# Side-chain replacements in a minibinder against a DUF4426 protein

The chosen site on this DUF4426 domain-containing protein from Pseudomonadota mixes oily and charged surfaces. A helix presents leucine and valine among arginine, asparagine and glutamate, with aromatic and aliphatic groups on nearby strands and loops. A binder must cover the nonpolar patches while accommodating the polar groups it takes away from water.

Target sequence: MKILFSSLLAISMLIGSSVQAQVPLLPDGETMLLTVFLKHDQTMNNSQRGELLEKTGFNDTFPPEGVEIVDHYVMMGIGQVIVLRMPPDHLRRVNVAIELGAWGAYQTEFYITYDLAEARRAAAAQ

Starting minibinder, 86 residues: MEEERRERRERLFREGKEAYRYILERRPEIFENKSRLKHLAKNFAYEAYMSAEVYGEADEFFEPDAREEYRKALIEVYREYKERSQ

Modelled complex:
Amino acid sequence: MKILFSSLLAISMLIGSSVQAQVPLLPDGETMLLTVFLKHDQTMNNSQRGELLEKTGFNDTFPPEGVEIVDHYVMMGIGQVIVLRMPPDHLRRVNVAIELGAWGAYQTEFYITYDLAEARRAAAAQ
Amino acid sequence: MEEERRERRERLFREGKEAYRYILERRPEIFENKSRLKHLAKNFAYEAYMSAEVYGEADEFFEPDAREEYRKALIEVYREYKERSQ
């Protein structure tokens, strides 16, 4: 009983302090991920949204130069999710592009993103 | 207060004004929504802090300094907007 408890604690300590398993902000040393939510504004119907997006040119100007779309999804009943990759100093460029193109048509949120799936694949390959 | 910190605050202020003027030129109706402008200023500070942290340039004063300088920059550009609207 005592030996099993000690072994379990050692395993737990190793797992809890897995600095080598940490997901880096810059996995390639140069770029980071950002997730953008474009949520429907409850005060705007689809026709009004489409008109504003046409006026601002959002669909023709996004993403800004130096920013890559990695994934783009629709969340049924909510809006859109866009995962972006860019150098950290391009974060302002993304925010401004969203304000100029998407604000008013959507409620917008931004979140720094870490790719856990890649980290798990790398760890599983050991 | 270090000279480096003073120079950083001046840079943040200038960059904030440039960004707000860029927005004002293209979508002045955003300046009709004070709540949105305050939200934008907060995001600018967060973005600058995250970039600075990644590059090892952030200290404990960076985010509060950025919030203050972007608030000041917003006030100045908002005044310009109001004068245009007169």
């Amino acid at each position: 009983m005592k030996i099993l408890f000690s072994s379990l604690l050692a395993i737990s300590m190793l797992i809890g302090s897995s600095v080598q398993a940490q997901v880096p902000l810059l996995p390639d040393g140069e770029t980071m991920l950002l997730t953008v939510f474009l949520k429907h504004d409850q005060t705007m119907n689809n026709s009004q949204r489409g008109e504003l997006l046409e006026k601002t040119g959002f669909n023709d100007t996004f993403p800004p130069e130096g920013v890559e779309i990695v994934d783009h999804y629709v969340m049924m009943g909510i809006g859109q999710v866009i995962v972006l990759r860019m150098p950290p100093d391009h974060l302002r460029r993304v925010n401004v592009a969203i304000e100029l193109g998407a604000w008013g048509a959507y409620q917008t949120e931004f979140y720094i993103t870490y790719d856990l799936a890649e980290a798990r694949r790398a760890a599983a390959a050991q | 207060m270090e000279e480096e910190r003073r120079e950083r605050r001046e840079r943040l202020f200038r960059e904030g004004k440039e960004a707000y003027r860029y927005i004002l030129e293209r979508r002045p109706e955003i300046f009709e929504n004070k709540s949105r402008l305050k939200h934008l200023a907060k995001n600018f500070a967060y973005e600058a802090y995250m970039s600075a942290e990644v590059y090892g340039e952030a200290d404990e004063f960076f985010e509060p300094d950025a919030r203050e300088e972007y608030r000041k920059a917003l006030i100045e550009v908002y005044r310009e907007y109001k004068e245009r609207s007169q």

All structures and binding effects described here are computed predictions, and none is an experimental measurement. Each design is made from, and compared with, the template, meaning the best design up to that point. Replacements are always in the binder.

## Leu40Asp and Tyr55Gln

With Leu40Asp and Tyr55Gln together, predicted binding is weaker, and no reliable complex emerges. In the template, both residues lie on helix 3: Leu40 rests against target Glu99, while Tyr55 only grazes target Pro87, Pro88 and Asp89. An aspartate near Glu99 could be repelled, although the two effects cannot be separated.

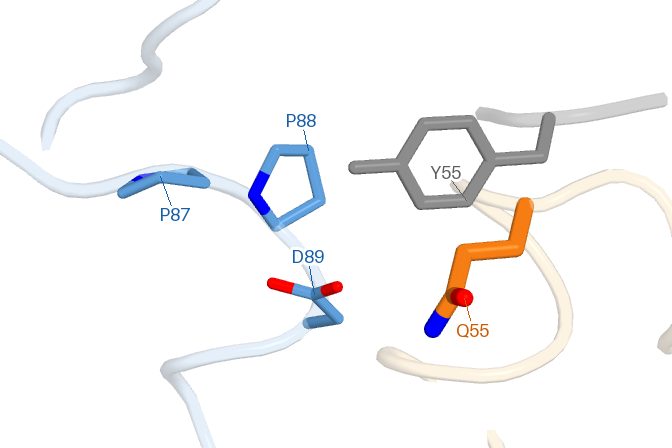
Tyr55Gln overlaid on the template's pose near target Pro87, Pro88 and Asp89, with the old side chain gray, the new one orange and target residues blue. Each close-up shows one of several predicted models, with close polar atoms joined by dashes; the text goes by what most predictions agree on, which may be fewer bonds.

## Leu40Glu

Leu40Glu alone is predicted to impair binding. The model again finds no dependable placement for the binder. Both acids tried here exchange leucine's nonpolar contact with target Glu99 for a like charge, suggesting that this spot tolerates negative charge poorly. Leu40 stays.

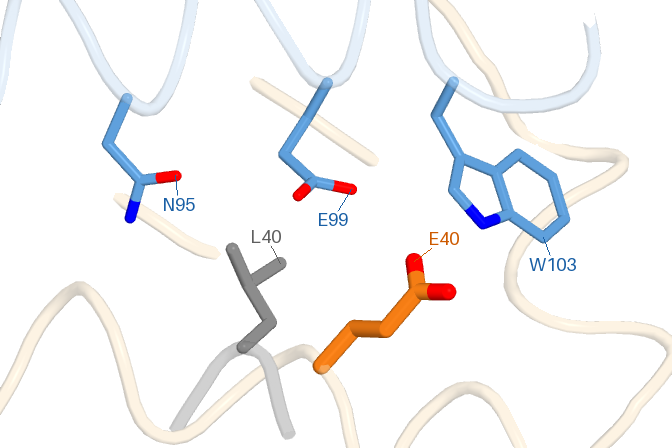
Leu40Glu overlaid on the template's pose, with target Asn95, Glu99 and Trp103.

## Arg27Trp, Phe44Lys and Glu47Val

The combination of Arg27Trp, Phe44Lys and Glu47Val is strongly disfavored by the calculation, and its binding geometry is uncertain. In the template, the binder's loop residue Arg27 hydrogen-bonds to the target backbone at Glu99 and Trp103. On helix 3, Phe44 covers target Arg92 and Val96, and Glu47 pairs with target Arg92 and Asn95. Any of these losses could matter.

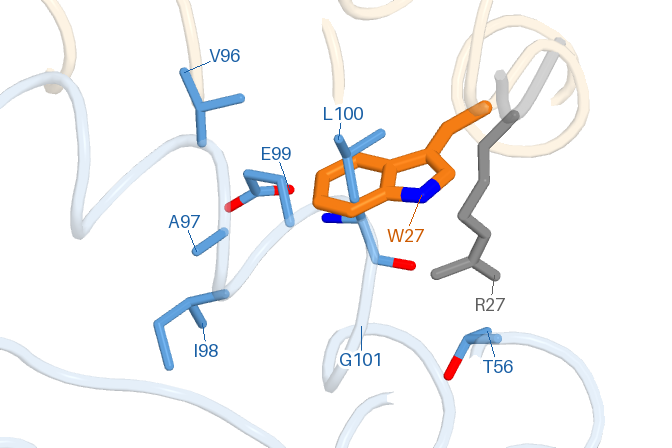
Arg27Trp overlaid on the template's pose, with target residues including Thr56, Glu99 and Leu100.

## Glu29Gln, Glu47Val and Tyr70Asp

Glu29Gln, Glu47Val and Tyr70Asp make predicted binding much weaker, leaving no trustworthy pose. Binder Glu29, on helix 2, merely brushes target Lys55, whereas Glu47 and helix 4's Tyr70 both engage target Arg92. Valine cannot supply the glutamate's salt bridge, a plausible but unisolated cause. The template is unchanged.

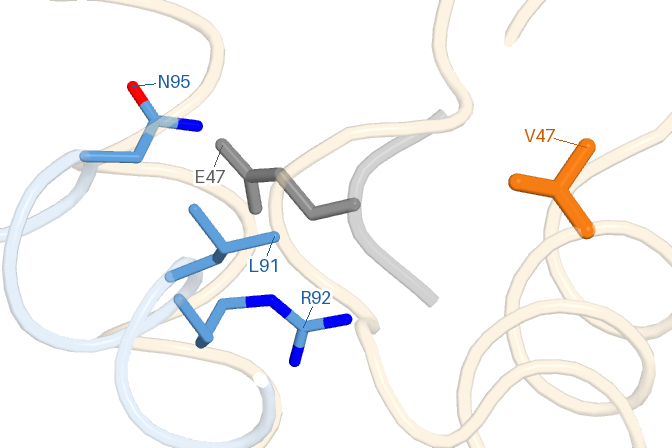
Glu47Val overlaid on the template's pose, with target Leu91, Arg92 and Asn95.

## Glu15Tyr, Ala19Phe and Phe44Thr

For Glu15Tyr, Ala19Phe and Phe44Thr, the predicted effect is strongly negative. No convincing complex forms. The template's Glu15 and Ala19, on helix 1, barely reach target Arg92, and two aromatic rings may crowd that space. Threonine also offers far less surface than Phe44 lays against target Arg92 and Val96.

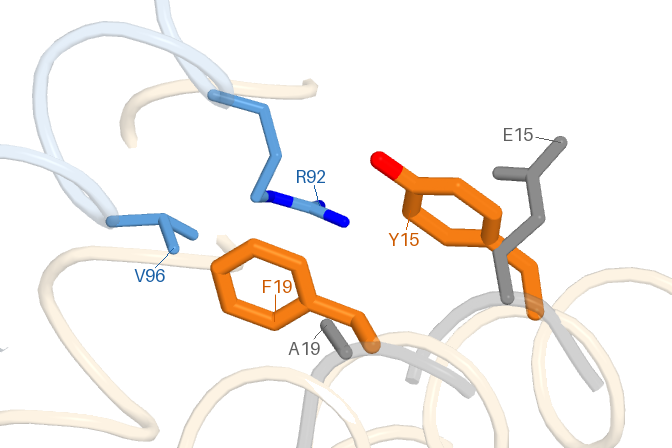
Ala19Phe and Glu15Tyr overlaid on the template's pose, with target Arg92 and Val96.

## Phe44Gln

Phe44Gln is predicted to improve binding. The ring's packing against target Arg92 and Val96 gives way to a hydrogen bond with target Glu99, and the binder shifts. Binder Asn43 now hydrogen-bonds to target Asn95, and both Asn43 and Leu40 meet target Trp103, although binder Arg36 loses its salt bridge to Glu99. A long, neutral amide seems to suit this polar stretch of helix. This design becomes the template.

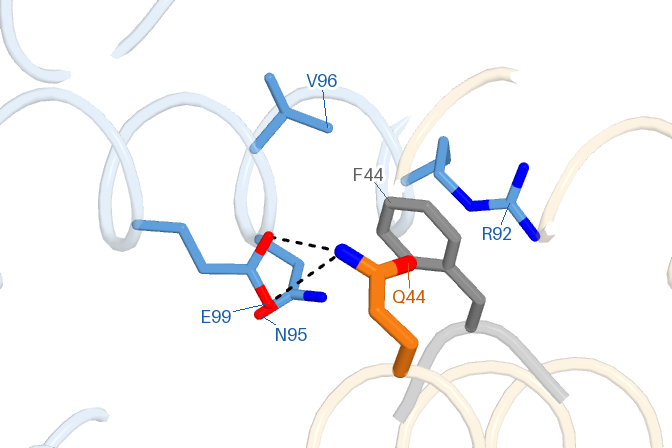
Phe44Gln with target Arg92, Asn95, Val96 and Glu99.

## Arg27Phe

Predicted binding is far weaker with Arg27Phe, and the binder's position becomes uncertain. In the template, Arg27 lies against target Leu100 and hydrogen-bonds to the backbone of target Glu99, Leu100 and Trp103. Arginine can donate to the carbonyls exposed where a helix ends. Phenylalanine cannot, which probably explains the result.

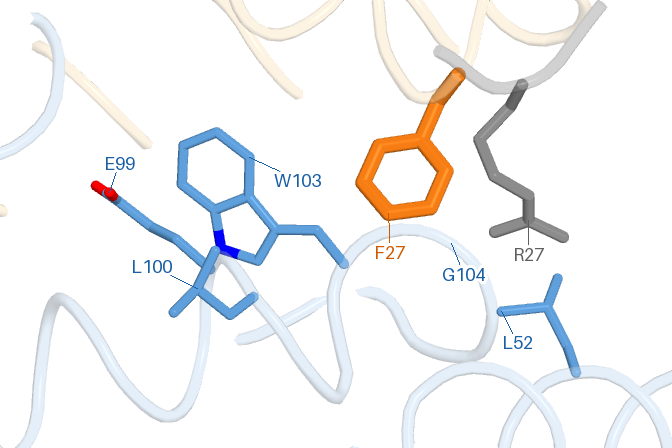
Arg27Phe with target Leu52, Glu99, Leu100, Trp103 and Gly104.

## Asn43Ser

The calculation strongly disfavors Asn43Ser and yields no reliable pose. From helix 3, Asn43 hydrogen-bonds to target Asn95 and Glu99 while touching target Trp103. Serine remains polar, but its short hydroxyl side chain presumably cannot span the same partners. Asn43 is retained.

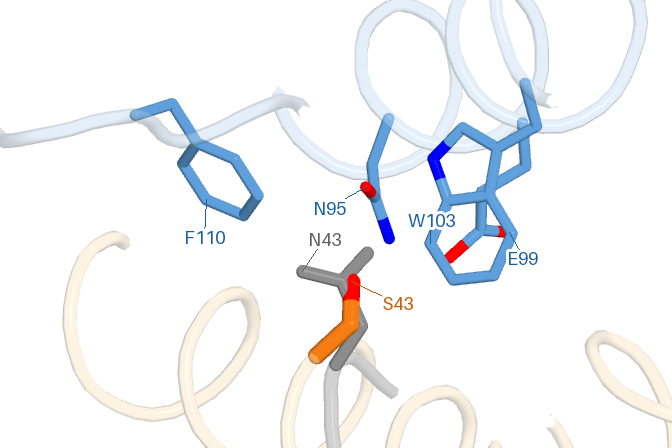
Asn43Ser overlaid on the template's pose, with target Asn95, Glu99, Trp103 and Phe110.

## Glu15Tyr and Ala19Glu

Pairing Glu15Tyr with Ala19Glu has a large negative predicted effect. Position 15 exchanges a backbone hydrogen bond to target Arg92 for contact with target Ile3. Glu19 gains a salt bridge to Arg92, which alanine hardly touches, but also approaches the like charge of target Glu99. The pose moves, and binder Glu47 leaves target Leu91. The new ion pair apparently cannot offset these costs.

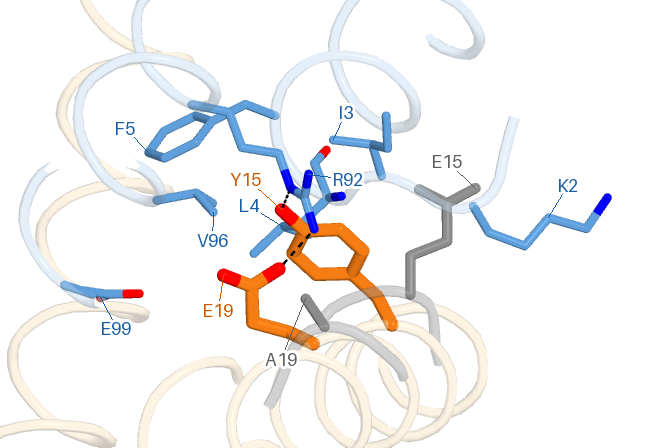
Glu15Tyr and Ala19Glu, with the old binder overlaid on the new pose, near target Ile3, Arg92, Val96 and Glu99.

## Met50Ile and Ser51Leu

Met50Ile and Ser51Leu, neighbors on helix 3, give much stronger predicted binding. Where methionine packs only against target Ile112, Ile50 also reaches target Met32, Leu91 and Phe110. Leu51 settles against target Pro88, whereas serine just skims Leu91. The binder shifts, bringing its Val54 to target Leu25 and its Asn43 to Phe110, while its Gln44 releases target Glu99. Fuller coverage of this hydrophobic patch likely accounts for the gain, though neither replacement is tested alone. Both enter the template.

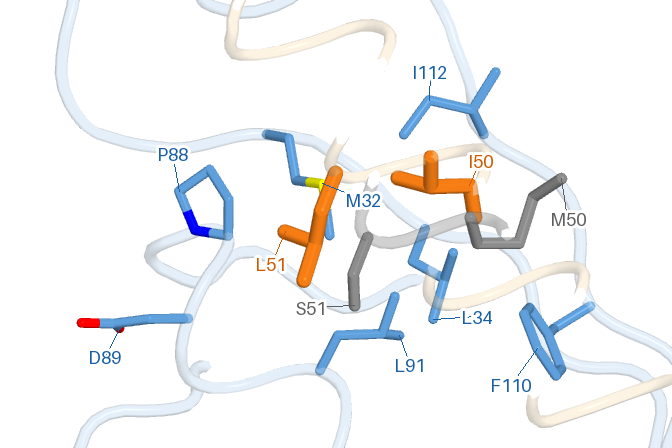
Met50Ile and Ser51Leu with target residues including Met32, Pro88, Leu91, Phe110 and Ile112.

## Glu15Asp, Ala19Ile and Tyr46Asn

The set Glu15Asp, Ala19Ile and Tyr46Asn is favored by the calculation. Asp15 forms a salt bridge with target Arg92 in place of a backbone hydrogen bond, and Ile19 packs against target Arg92 and Val96, which alanine scarcely reaches. On helix 3, Asn46 gives up tyrosine's contact with target Tyr111, but still touches target Phe110 and hydrogen-bonds to its backbone. Binder Gln44 also gains a hydrogen bond to target Asn95. The credit cannot be divided, and all three replacements are carried forward.

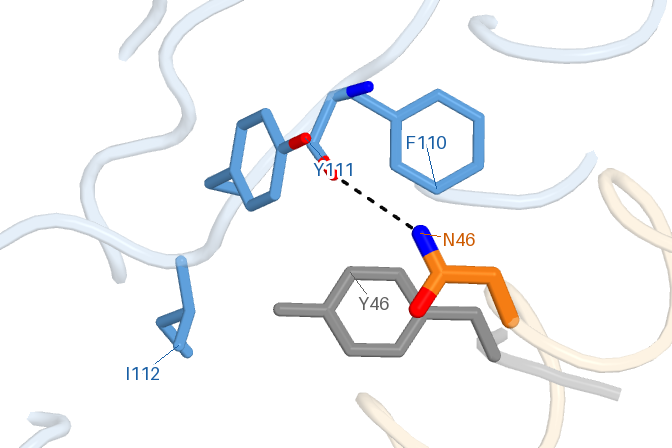
Tyr46Asn with target Phe110, Tyr111 and Ile112.

## Glu47Gln and Leu51Ile

Together, Glu47Gln and Leu51Ile are predicted to impair binding severely. Gln47 still touches target Leu91 and Asn95, but lacks the salt bridge to target Arg92 and the hydrogen bond to Asn95. Ile51 keeps Leu91 and loses target Pro88. Both replacements look conservative, yet one removes a charge and the other moves a branch point, and either may contribute.

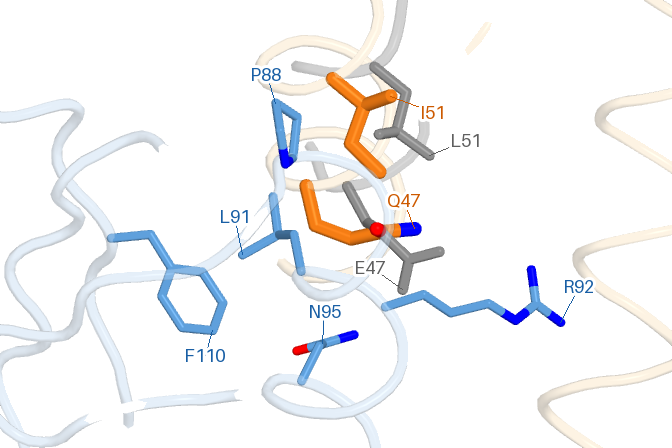
Glu47Gln and Leu51Ile with target Pro88, Leu91, Arg92, Asn95 and Phe110.

## Asn43Asp and Glu47Gln

With Asn43Asp and Glu47Gln, predicted binding is much weaker. Asp43 loses asparagine's hydrogen bonds to target Asn95 and Glu99, bonding to target Thr108 instead and sitting close to Glu99's negative charge. In the shifted pose, Gln47 keeps the hydrogen bond to Asn95 but not the salt bridge to target Arg92. Net charge is unchanged, so its placement appears to be what counts.

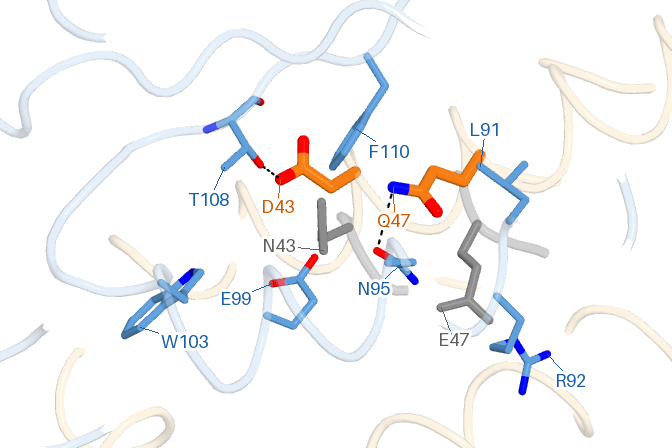
Glu47Gln and Asn43Asp with target residues including Arg92, Asn95, Glu99 and Thr108.

## Gln44Met

The predicted effect of Gln44Met is negative. Glutamine hydrogen-bonds to target Asn95, whereas the similarly sized methionine only brushes Asn95 and target Arg92. Binder Arg27 also loses its bond to the backbone of target Glu99. Like the Phe44Gln result, this suggests that a polar tip serves better here than nonpolar bulk.

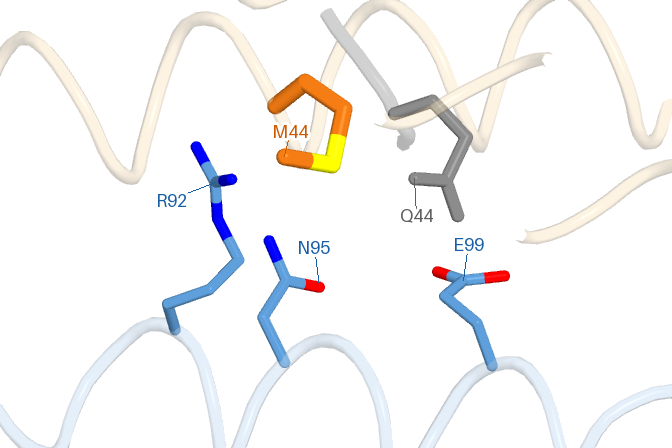
Gln44Met with target Arg92, Asn95 and Glu99.

## His39Asn, Gln44Ile and Glu47Gln

His39Asn, Gln44Ile and Glu47Gln are jointly predicted to impair binding greatly, and no credible pose remains. The template's His39, on helix 3, packs against target Trp103 and Thr108 and hydrogen-bonds to the Thr108 backbone. Its ring is removed along with the amide that meets target Asn95 and the charge that meets target Arg92, so no single cause can be assigned.

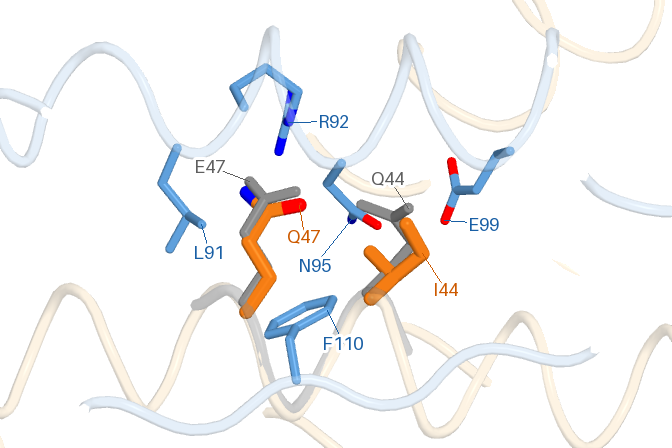
Glu47Gln and Gln44Ile overlaid on the template's pose, with target residues including Arg92, Asn95 and Glu99.

## Gln44Ser and Glu47Asn

The calculation heavily disfavors Gln44Ser with Glu47Asn. Ser44 loses the hydrogen bond to target Asn95 and only skims target Glu99 and Trp103. As the binder shifts, Asn47 still bonds to Asn95 but no longer engages target Leu91 or Arg92. Polarity alone seems insufficient when both side chains are shortened and the charge is gone.

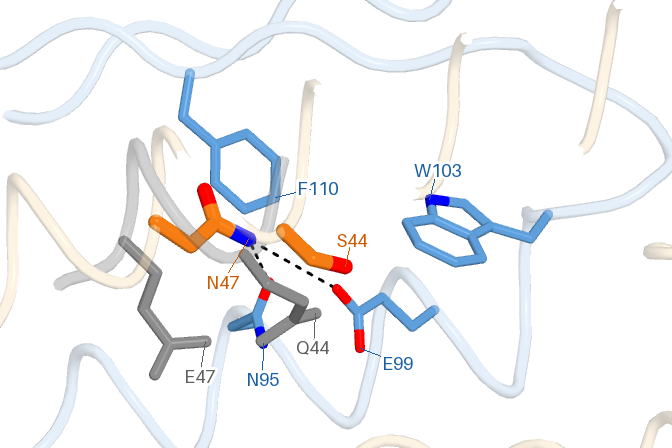
Glu47Asn and Gln44Ser, with the old binder overlaid on the new pose, near target Asn95, Glu99, Trp103 and Phe110.

## Asn46Asp

Asn46Asp weakens predicted binding. Asparagine packs against target Phe110 and hydrogen-bonds to its backbone, but aspartate holds no steady target contact. Binder His39 and Gln44 also lose their bonds to target Thr108 and Asn95, respectively. The likely reason is that a carboxylate cannot donate to a backbone carbonyl and is costly to bury beside a ring. Asn46 stays.

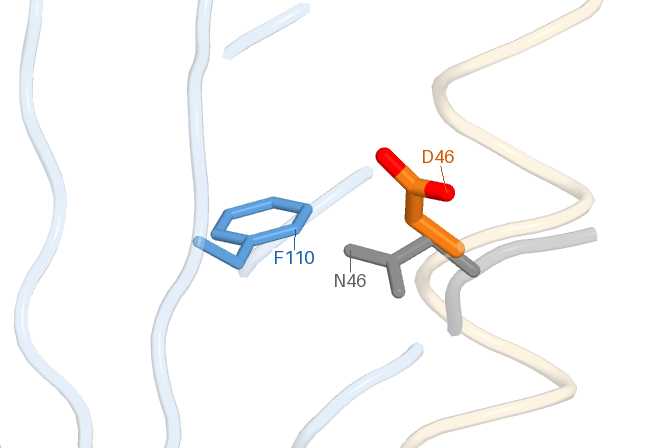
Asn46Asp with target Phe110.

## Glu47Phe

For Glu47Phe, predicted binding is far weaker. The ring lies against target Leu91, Asn95 and Phe110, but forfeits the salt bridge to target Arg92 and the hydrogen bond to Asn95. The pose shifts, separating binder Asn46 from Phe110 and binder Ile50 from Leu91. This isolated replacement supports the inference that the carboxylate matters, as does every other design that removes it.

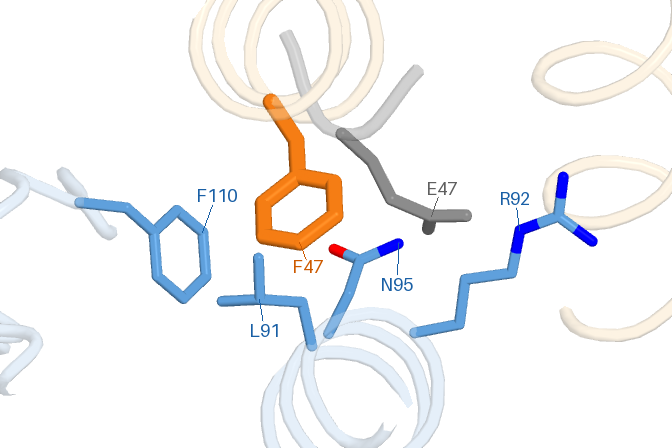
Glu47Phe with target Leu91, Arg92, Asn95 and Phe110.

## What the target asks of a binder

The best design overall carries Glu15Asp, Ala19Ile, Phe44Gln, Tyr46Asn, Met50Ile and Ser51Leu. Its predicted binding is much stronger than that of the starting design, and its interface is modelled with confidence.

Final sequence: MEEERRERRERLFRDGKEIYRYILERRPEIFENKSRLKHLAKNQANEAYILAEVYGEADEFFEPDAREEYRKALIEVYREYKERSQ

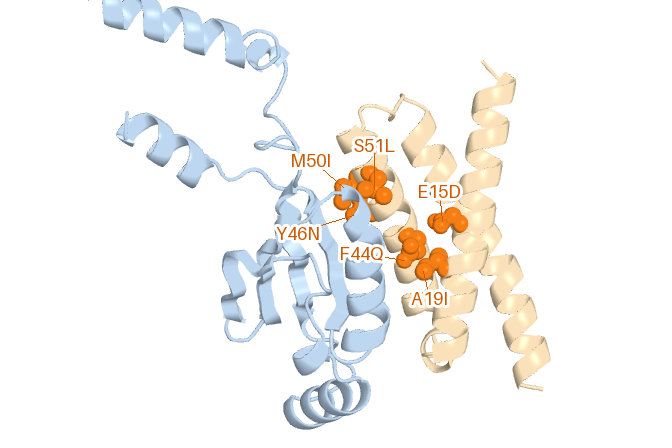
The final complex, with the target pale blue, the binder pale orange and side chains that differ from the start shown as orange spheres.

The predictions favor a polar center on the binder's helix 3. Glu47 supplies a negative charge for target Arg92, neutral amides at binder positions 43 and 44 meet target Asn95 and Glu99, and Asn46 reaches the backbone of target Phe110. From the binder's loop, Arg27 donates hydrogen bonds to the backbone at the end of the target helix.

Around this center, the predictions favor aliphatic packing: binder Ile50 and Leu51 over target Pro88, Leu91, Phe110 and Ile112, and binder Leu40 against target Glu99 and Trp103. Binder Ile19 against target Val96 and Asp15 beside target Arg92 fit the same matching of chemistry, although they are supported only as part of a group.

The calculations argue against acids at binder positions 40 and 46 and, from combined designs, at 19 and 43. They also disfavor shortening Asn43, removing the charge of Glu47, and putting nonpolar side chains at binder positions 27, 44 or 47, where the target offers hydrogen-bonding partners.